# Point mutations in a helical minibinder against a cupin domain protein

Target sequence: MSFPHQPNTEPPKDMAVFKNLAGVASLSDKFRRVLWTGRNSQLVVMTIPVGGEIGEEIHTVDQHLLFLSGSAEAIVNGKTDRVGPGDIVIVPAGAQHNFINKGETPLILSTVYAPAEHKETTVHESLEEGERLEEEGKDEPPSWAQDLHKKA

Starting binder sequence: GKKNKSEEEKREEIKMLIREIIDIIQQIIFIAEYMYENKGKGGDEDDEEFNFARKRFEELVEALIRLLVKLIEALAQ

Computed backbone of the complex, before any changes:
């Protein structure tokens, strides 16, 4: 039904707390949901169905992926590793990457982009919807985030 | 071709399964608390959130069973 947190739509000035982030992320069945966007970074949660993937991409920003549930094959610049709950993968700006859910359960992760990659209110139902919205220019970060971000 | 896993690969598979199981149990705890907090609060929307959480709880229990079966199979090898 409703997700328990609403993303900020103004530049944040105070502490934001997401207690039990793994539990909160489990309430989302959306491919991508932005939780918080500041001037220098953005917090997002993602859910990838069994047999799915985040999608092969190159970003102009850094990305930190903390895996909360399930397991995935991480691929960064051709190097691979298997990751699961509690693991973090760092993808520097310019690195080609993908993450594939080869496990038995949905892959759930939180990710931080530095600076922001997505619109502050973004909710993508699927990889395909996300790609379409990005191509249409409907997923741009807010004015208070660093302007260096461009869709690749 | 390679048919059998090395002892190291078996250990890593078992460790990964255990980490996944621990996570699923933690999600079950969270969802059970969420269900309790949304029980009987009134309003149709509160009933909908309780029922959503109940369905999620059932899905998590099914996932836990699948992971436990895989762990038992891995330990039996």
């Amino acid at each position: 039904m409703s997700f328990p947190h609403q993303p900020n739509t103004e530049p944040p000035k105070d502490m934001a707390v997401f207690k039990n982030l793994a539990g909160v992320a489990s309430l989302s069945d959306k491919f991508r949901r932005v939780l918080w966007t500041g001037r220098n970074s953005q917090l997002v949660v993602m859910t990838i169905p069994v047999g799915g993937e985040i999608g092969e991409e190159i970003h102009t920003v850094d990305q930190h992926l903390l895996f909360l549930s399930g397991s995935a094959e991480a691929i960064v610049n051709g190097k691979t590793d298997r990751v699961g709950p509690g693991d973090i993968v760092i993808v520097p700006a310019g690195a080609q990457h993908n993450f594939i859910n080869k496990g038995e359960t949905p892959l759930i992760l939180s990710t931080v982009y530095a600076p922001a990659e997505h619109k502050e209110t973004t909710v993508h139902e699927s990889l395909e919807e996300g790609e379409r919205l990005e191509e249409e220019g409907k997923d741009e970060p807010p004015s208070w985030a660093q302007d260096l971000h461009k869709k690749a | 071709g390679k048919k059998n896993k090395s002892e190291e690969e078996k250990r890593e598979e078992i460790k990964m399964l255990i980490r996944e199981i621990i996570d699923i149990i933690q999600q079950i705890i969270f969802i059970a608390e969420y269900m309790y907090e949304n029980k009987g609060k009134g309003g149709d929307e509160d009933d909908e959130e309780f029922n959503f959480a109940r369905k999620r709880f059932e899905e998590l229990v099914e996932a836990l069973i699948r992971l436990l079966v895989k762990l038992i199979e891995a330990l039996a090898q």

The target was a cupin type-2 domain-containing protein from Dikarya, and the binder was a 77-residue miniprotein that engaged it through two helices. The site included the target's N-terminus, a helical stretch from Ala22 to Leu27 with its flanking loops, and strand and loop residues around Ser69, Pro85, Asp87 and Thr105. In the starting model, binder helix 1 ran from the target's Pro85 region past Ser69 to Leu27, while helix 2 reached from target Ser2 to Glu104 and Thr105.

All structures, and all effects of mutations on binding, were computed rather than measured. Each variant was made from and compared with the best design up to that point, termed the parent.

## Lys70Arg

Lys70Arg, in helix 2, performed on a par with the parent in silico. Lysine had rested against target Glu104 and formed a salt bridge with it, and arginine did the same, while binder Glu49 settled against target Ser2. Either long, positive side chain appeared to suit this carboxylate. Lys70 was retained.

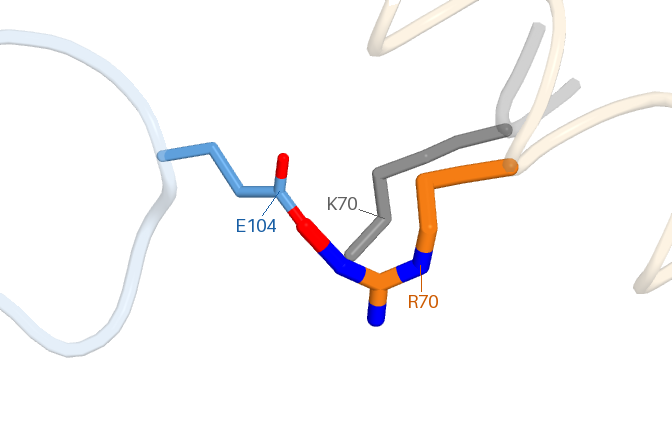
Lys70Arg beside target Glu104, with the old side chain in gray, the new one in orange and target residues in blue. Throughout, dashed lines are the polar contacts of just the one model drawn; the discussion ignores those that don't recur across predictions.

## Gln27Asn

Shortening Gln27 in helix 1 to asparagine made no appreciable difference in silico. Glutamine had touched target Ser26 and hydrogen-bonded to Ser69, whereas the shorter amide kept only the Ser26 contact. Binder Glu20 gained a hydrogen bond to target Ser71, so the lost bond may have been either minor or offset. The parent was unchanged.

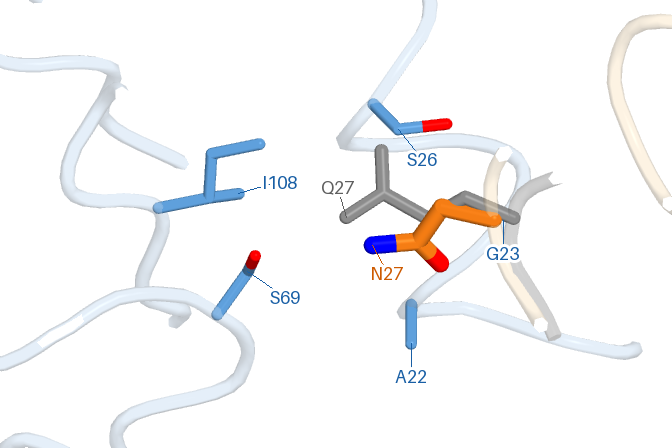
Gln27Asn with target Ala22, Gly23, Ser26, Ser69 and Ile108.

## Arg66Ile

The helix 2 variant Arg66Ile matched the parent in silico. Arginine had only grazed target Glu104 and Thr105, while isoleucine lay against Glu104. Nonpolar contact with a charged loop residue seemed to offer little, and the mutation was not carried forward.

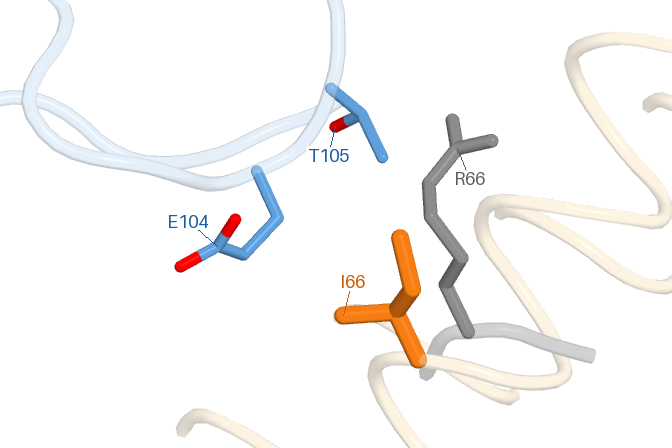
Arg66Ile with target Glu104 and Thr105.

## Gln27Met

With Gln27Met, computed performance stayed about level. Methionine has a similar reach to glutamine but lacks the amide that had bonded to target Ser69. Its position could not be modelled with confidence, so whether it kept the contact with target Ser26 remained unknown. Gln27 stayed.

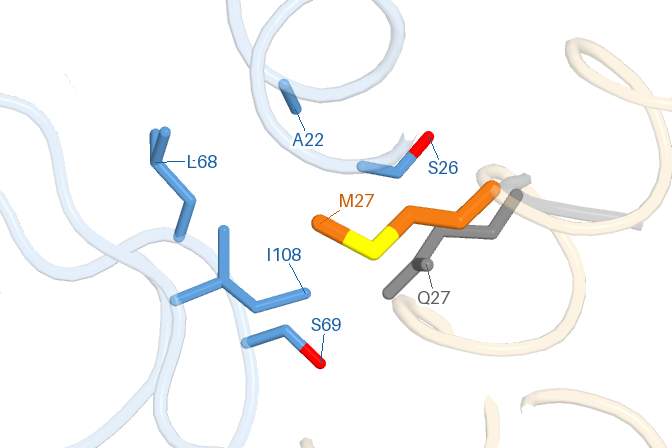
Gln27Met with target Ala22, Ser26, Leu68, Ser69 and Ile108.

## Arg19Asn

Arg19Asn, in helix 1, underperformed the parent in silico. Arginine had formed a salt bridge with target Asp87 and a hydrogen bond to the backbone of Pro85. No reliable placement was obtained for asparagine, but a short, neutral side chain cannot form that salt bridge and would probably struggle to reach the backbone. Arg19 was kept.

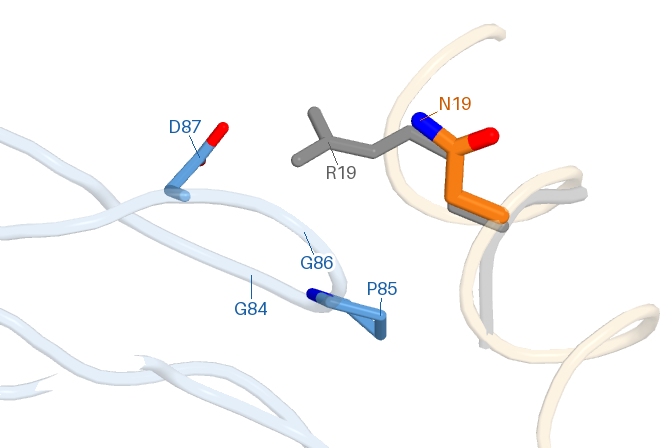
Arg19Asn with target Gly84, Pro85, Gly86 and Asp87.

## Glu48Gln

Glu48Gln neutralized a charge in helix 2 and was comparable to the parent in silico. Neither side chain made lasting contact with the target, which probably explains the indifference. Farther along the helix, binder Leu67 lost its contact with target Thr105 at no evident cost. The variant was set aside.

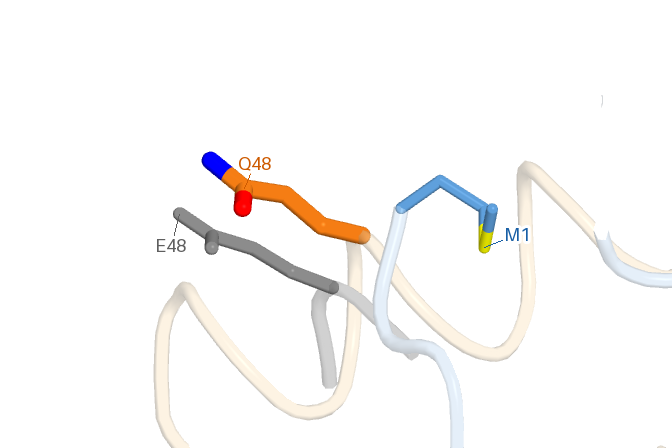
Glu48Gln with target Met1.

## Arg66Leu

Leucine in place of Arg66 neither outperformed nor underperformed the parent in silico. Like isoleucine, it sat against target Glu104, which arginine had only brushed. Binder Glu20 gained a hydrogen bond to target Ser71, and binder Phe30 lost contact with target Val24. Hydrophobic bulk at position 66 again brought no apparent advantage, and arginine remained.

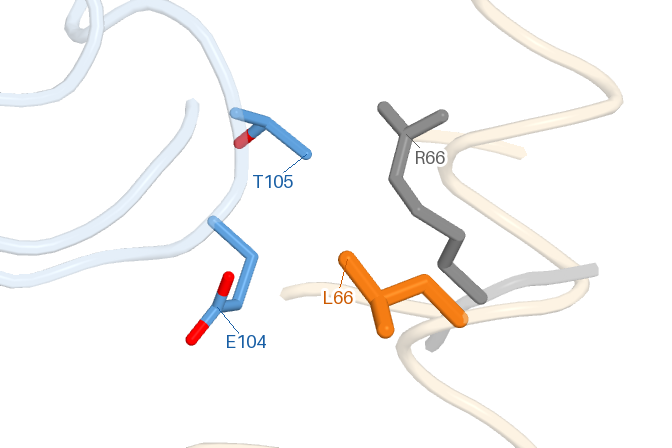
Arg66Leu with target Glu104 and Thr105.

## Asp23Ala

Asp23Ala, in the middle of helix 1, outperformed the parent by a large margin in silico. Aspartate had lain against target Ser69 and Pro85 and hydrogen-bonded to Ser69. Alanine gave up the bond but stayed in contact with both residues. New contacts also appeared between binder Phe30 and target Asn20, binder Tyr34 and target Pro4, and binder Arg56 and target Asp29.

A carboxylate pressed against a proline ring must shed water, and a bond to serine may not have repaid that cost. Alanine avoids the penalty and favors helix formation, and its small size may have let the binder seat more closely. This variant became the parent.

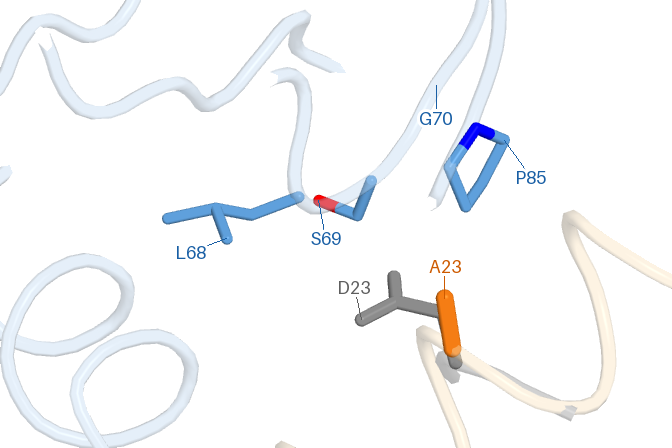
Asp23Ala with target Leu68, Ser69, Gly70 and Pro85.

## Ile24Glu

At the next position in helix 1, Ile24Glu left computed performance essentially unchanged. Isoleucine had rested on target Thr105, whereas glutamate only skimmed Ser69, Gly70 and Thr105. The isoleucine contact therefore seemed to contribute little, and the flexible glutamate may have kept its charge in water. Ile24 was retained.

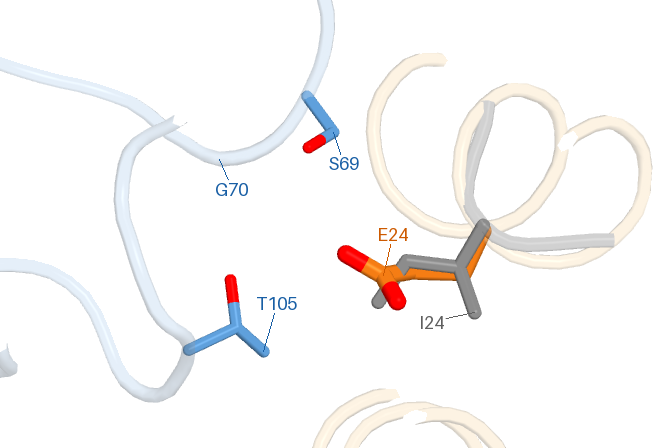
Ile24Glu with target Ser69, Gly70 and Thr105.

## Leu67Val

The Leu67Val variant, altered in helix 2, kept pace with the parent in silico. Leucine had been in close contact with target Thr105, which the shorter valine scarcely reached. As with binder position 24, snug hydrophobic contact with this threonine appeared dispensable. The mutation was not adopted.

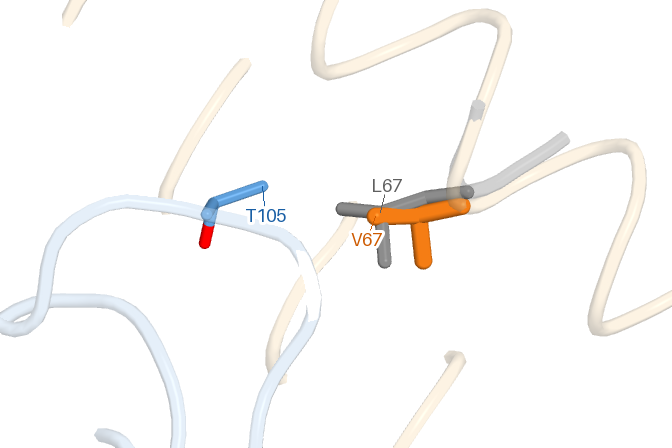
Leu67Val with target Thr105.

## Ala63Gly

Ala63Gly, also in helix 2, outperformed the parent in silico. The alanine had pressed against target Thr105, while glycine made only glancing contact with Glu104 and Thr105. Binder Glu59 now met target Pro106, binder Arg66 met target Glu104, and binder Glu20 met target Ser71. Binder Tyr34 and Arg56 lost their respective contacts with target Pro4 and Asp29.

Glycine usually destabilizes a helix, but removing the methyl group may have allowed helix 2 to fit better along this target loop. The mutation was carried forward alongside Asp23Ala.

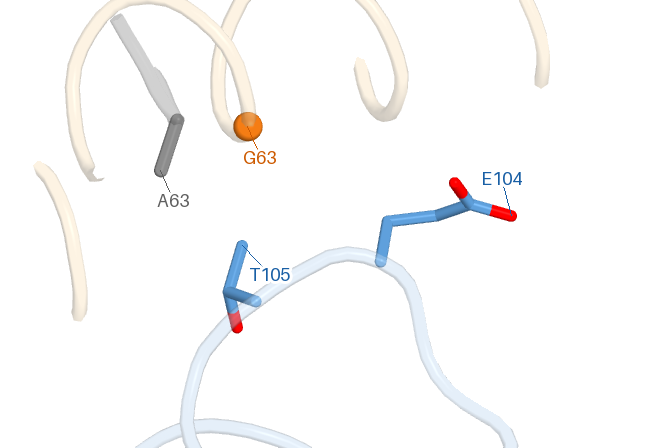
Ala63Gly with target Glu104 and Thr105.

## Glu49Lys

The charge reversal Glu49Lys, early in helix 2, outperformed the parent in silico. Glutamate had lain against target Ser2, which lysine hardly touched. Contacts formed between binder Met16 and target Ser71, binder Ile31 and target Ser26, and binder Tyr34 and target Pro4. Binder Phe52 lost contact with target Ser28, and binder Arg66 lost a salt bridge to target Glu104.

The lysine's own contacts did not explain the gain. A positive charge in this acidic stretch of the binder may have eased internal repulsion or favored a slightly different pose. The variant, which also carried Asp23Ala and Ala63Gly, became the parent.

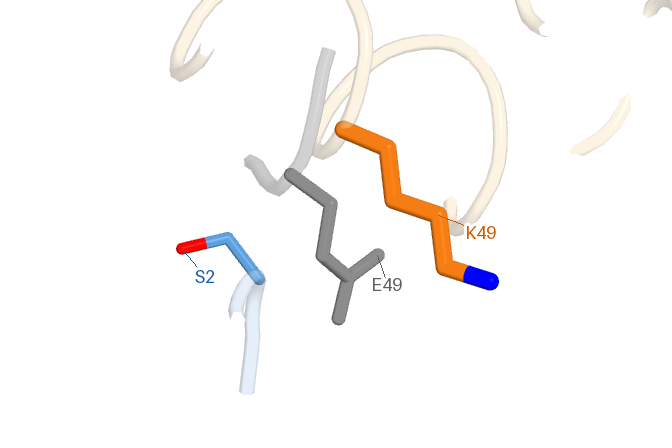
Glu49Lys with target Ser2, with the old binder superimposed on the new pose.

## Gln27Ala

Truncating Gln27 to alanine gave a variant roughly equal to the parent in silico. In this parent, glutamine touched target Ser26 and hydrogen-bonded to Ser69 and the Ala22 backbone, while alanine kept only a faint Ser26 contact. Binder Tyr34 gained a hydrogen bond to the target Ser2 backbone, and binder Arg56 gained one to target Thr47. Binder Glu20, Phe30 and Phe52 lost contact with target Pro85, Leu27 and Asp29, respectively.

Together with the asparagine and methionine variants, this suggested that the glutamine's hydrogen bonds gave little net benefit. The parent was kept.

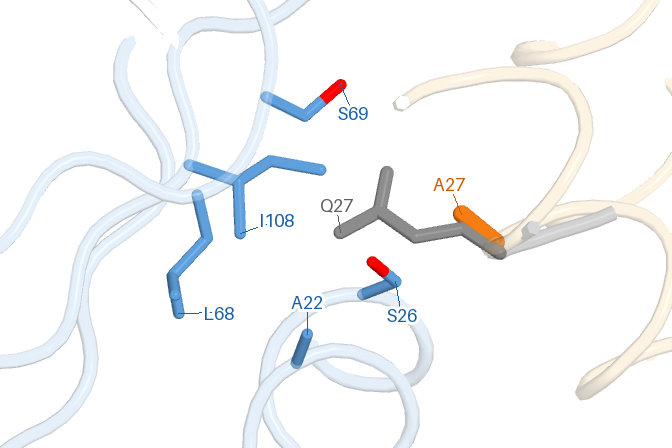
Gln27Ala with target Ala22, Ser26, Leu68, Ser69 and Ile108.

## Ile31Ser

In silico, the helix 1 variant Ile31Ser underperformed the parent. Isoleucine had rested against target Ser26, whereas serine merely grazed Leu27. Binder Tyr34 gained a hydrogen bond to the target Ser2 backbone, but binder Glu20 and Arg56 lost theirs to target Ser71 and the Ser28 backbone, and binder Phe52 left target Asp29. A small polar residue probably could not fill the space against the target helix or support the neighboring contacts. Ile31 remained.

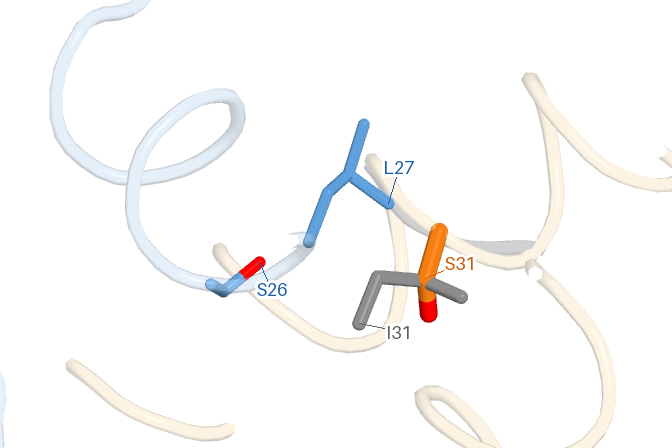
Ile31Ser with target Ser26 and Leu27.

## Glu20Leu

Replacing Glu20 in helix 1 with leucine produced a variant that underperformed in silico. Both side chains lay against target Gly70, Ser71 and Pro85, but only glutamate hydrogen-bonded to Ser71. Binder Met16 also lost contact with target Ser71, and binder Phe52 with target Asp29. The result suggested that this spot preferred a polar partner to nonpolar packing alone, and Glu20 was kept.

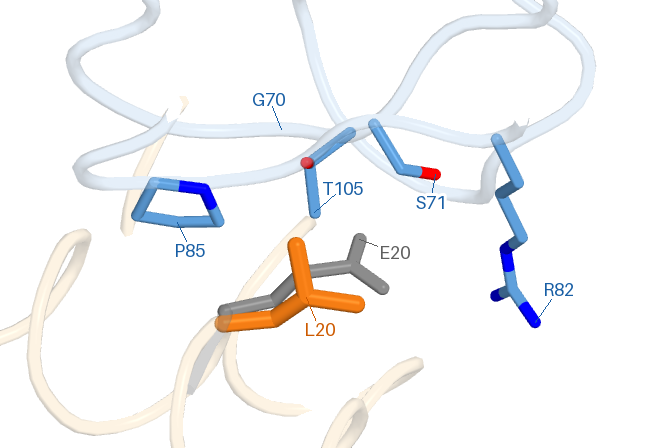
Glu20Leu with target Gly70, Ser71, Arg82, Pro85 and Thr105.

## Lys49Arg

Lys49Arg performed much like the parent in silico. Arginine made fuller contact with target Ser2 than lysine had, and binder Tyr34 gained a hydrogen bond to that residue's backbone. Since both basic residues fared alike, charge seemed to matter more here than contact with the serine. Lys49 was retained.

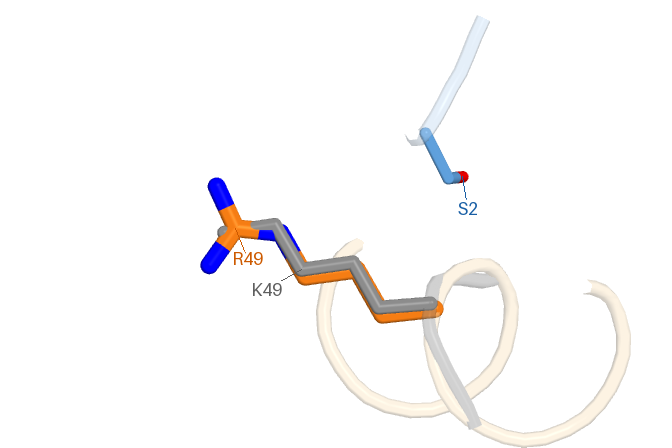
Lys49Arg with target Ser2.

## Arg66Lys

No clear change in computed performance followed Arg66Lys. In this parent, arginine hydrogen-bonded to the backbone of target Glu104, a residue that lysine only just reached. Binder Phe52 and Leu67 also lost contact with target Asp29 and Glu104, respectively. Position 66 again appeared permissive, and the mutation was not taken up.

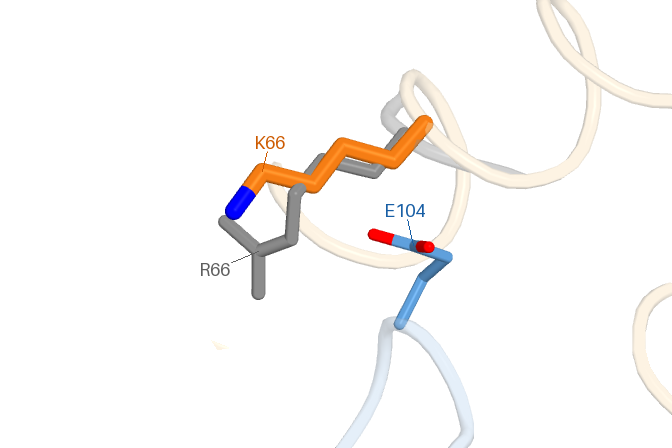
Arg66Lys with target Glu104.

## Arg56His

Arg56His, in helix 2, underperformed the parent in silico. Arginine had stretched along target Leu27 and Asp29 and hydrogen-bonded to the backbone of Ser26 and Ser28. Histidine engaged only Leu27, through packing and a backbone hydrogen bond. Binder Ile31, Leu60 and Leu67 also lost contact with target Ser26, Pro106 and Glu104, respectively. The shorter, mostly neutral ring probably could not span the backbone carbonyls at the end of the target helix as arginine did. Arg56 was kept.

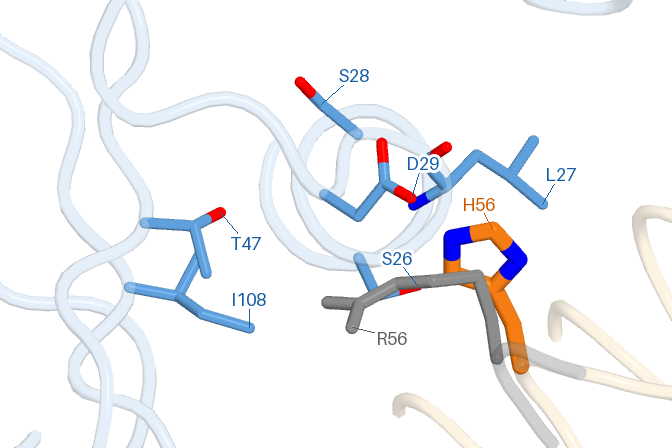
Arg56His with target Ser26, Leu27, Ser28, Asp29, Thr47 and Ile108.

## Final design

The best design combined Asp23Ala, Ala63Gly and Glu49Lys. It far outperformed the starting binder in silico, and its interface was predicted with confidence.

Final binder sequence: GKKNKSEEEKREEIKMLIREIIAIIQQIIFIAEYMYENKGKGGDEDDEKFNFARKRFEELVEGLIRLLVKLIEALAQ

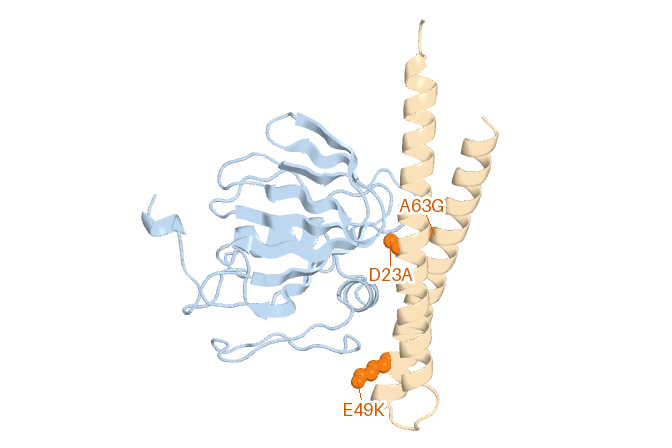
The final complex, with the target in pale blue, the binder in pale orange and side chains that differ from the start as orange spheres.

## What the predictions favored at this site

The predictions favored arginine at binder position 19, facing target Asp87 and the Pro85 backbone, and at position 56, along the backbone of target Ser26 and Ser28. They also favored a hydrogen-bonding glutamate at position 20 beside target Ser71, and a bulky hydrophobic residue at position 31 against target Ser26. Binder Phe30, Tyr34 and Phe52 surrounded target Leu27, and binder Met16 lay on target Val83 and Gly84, although these positions were not varied.

Small residues were preferred where the helices passed close to the target: alanine at position 23 against target Ser69 and Pro85, and glycine at position 63 beside target Thr105. Position 49 favored a basic residue over glutamate, and either lysine or arginine served at position 70 opposite target Glu104. Binder positions 24, 27, 48, 66 and 67 tolerated the substitutions tried.

On these predictions, a binder should avoid aspartate at position 23, shorter replacements for Arg19 or Arg56, a purely nonpolar residue at position 20, and a small polar one at position 31.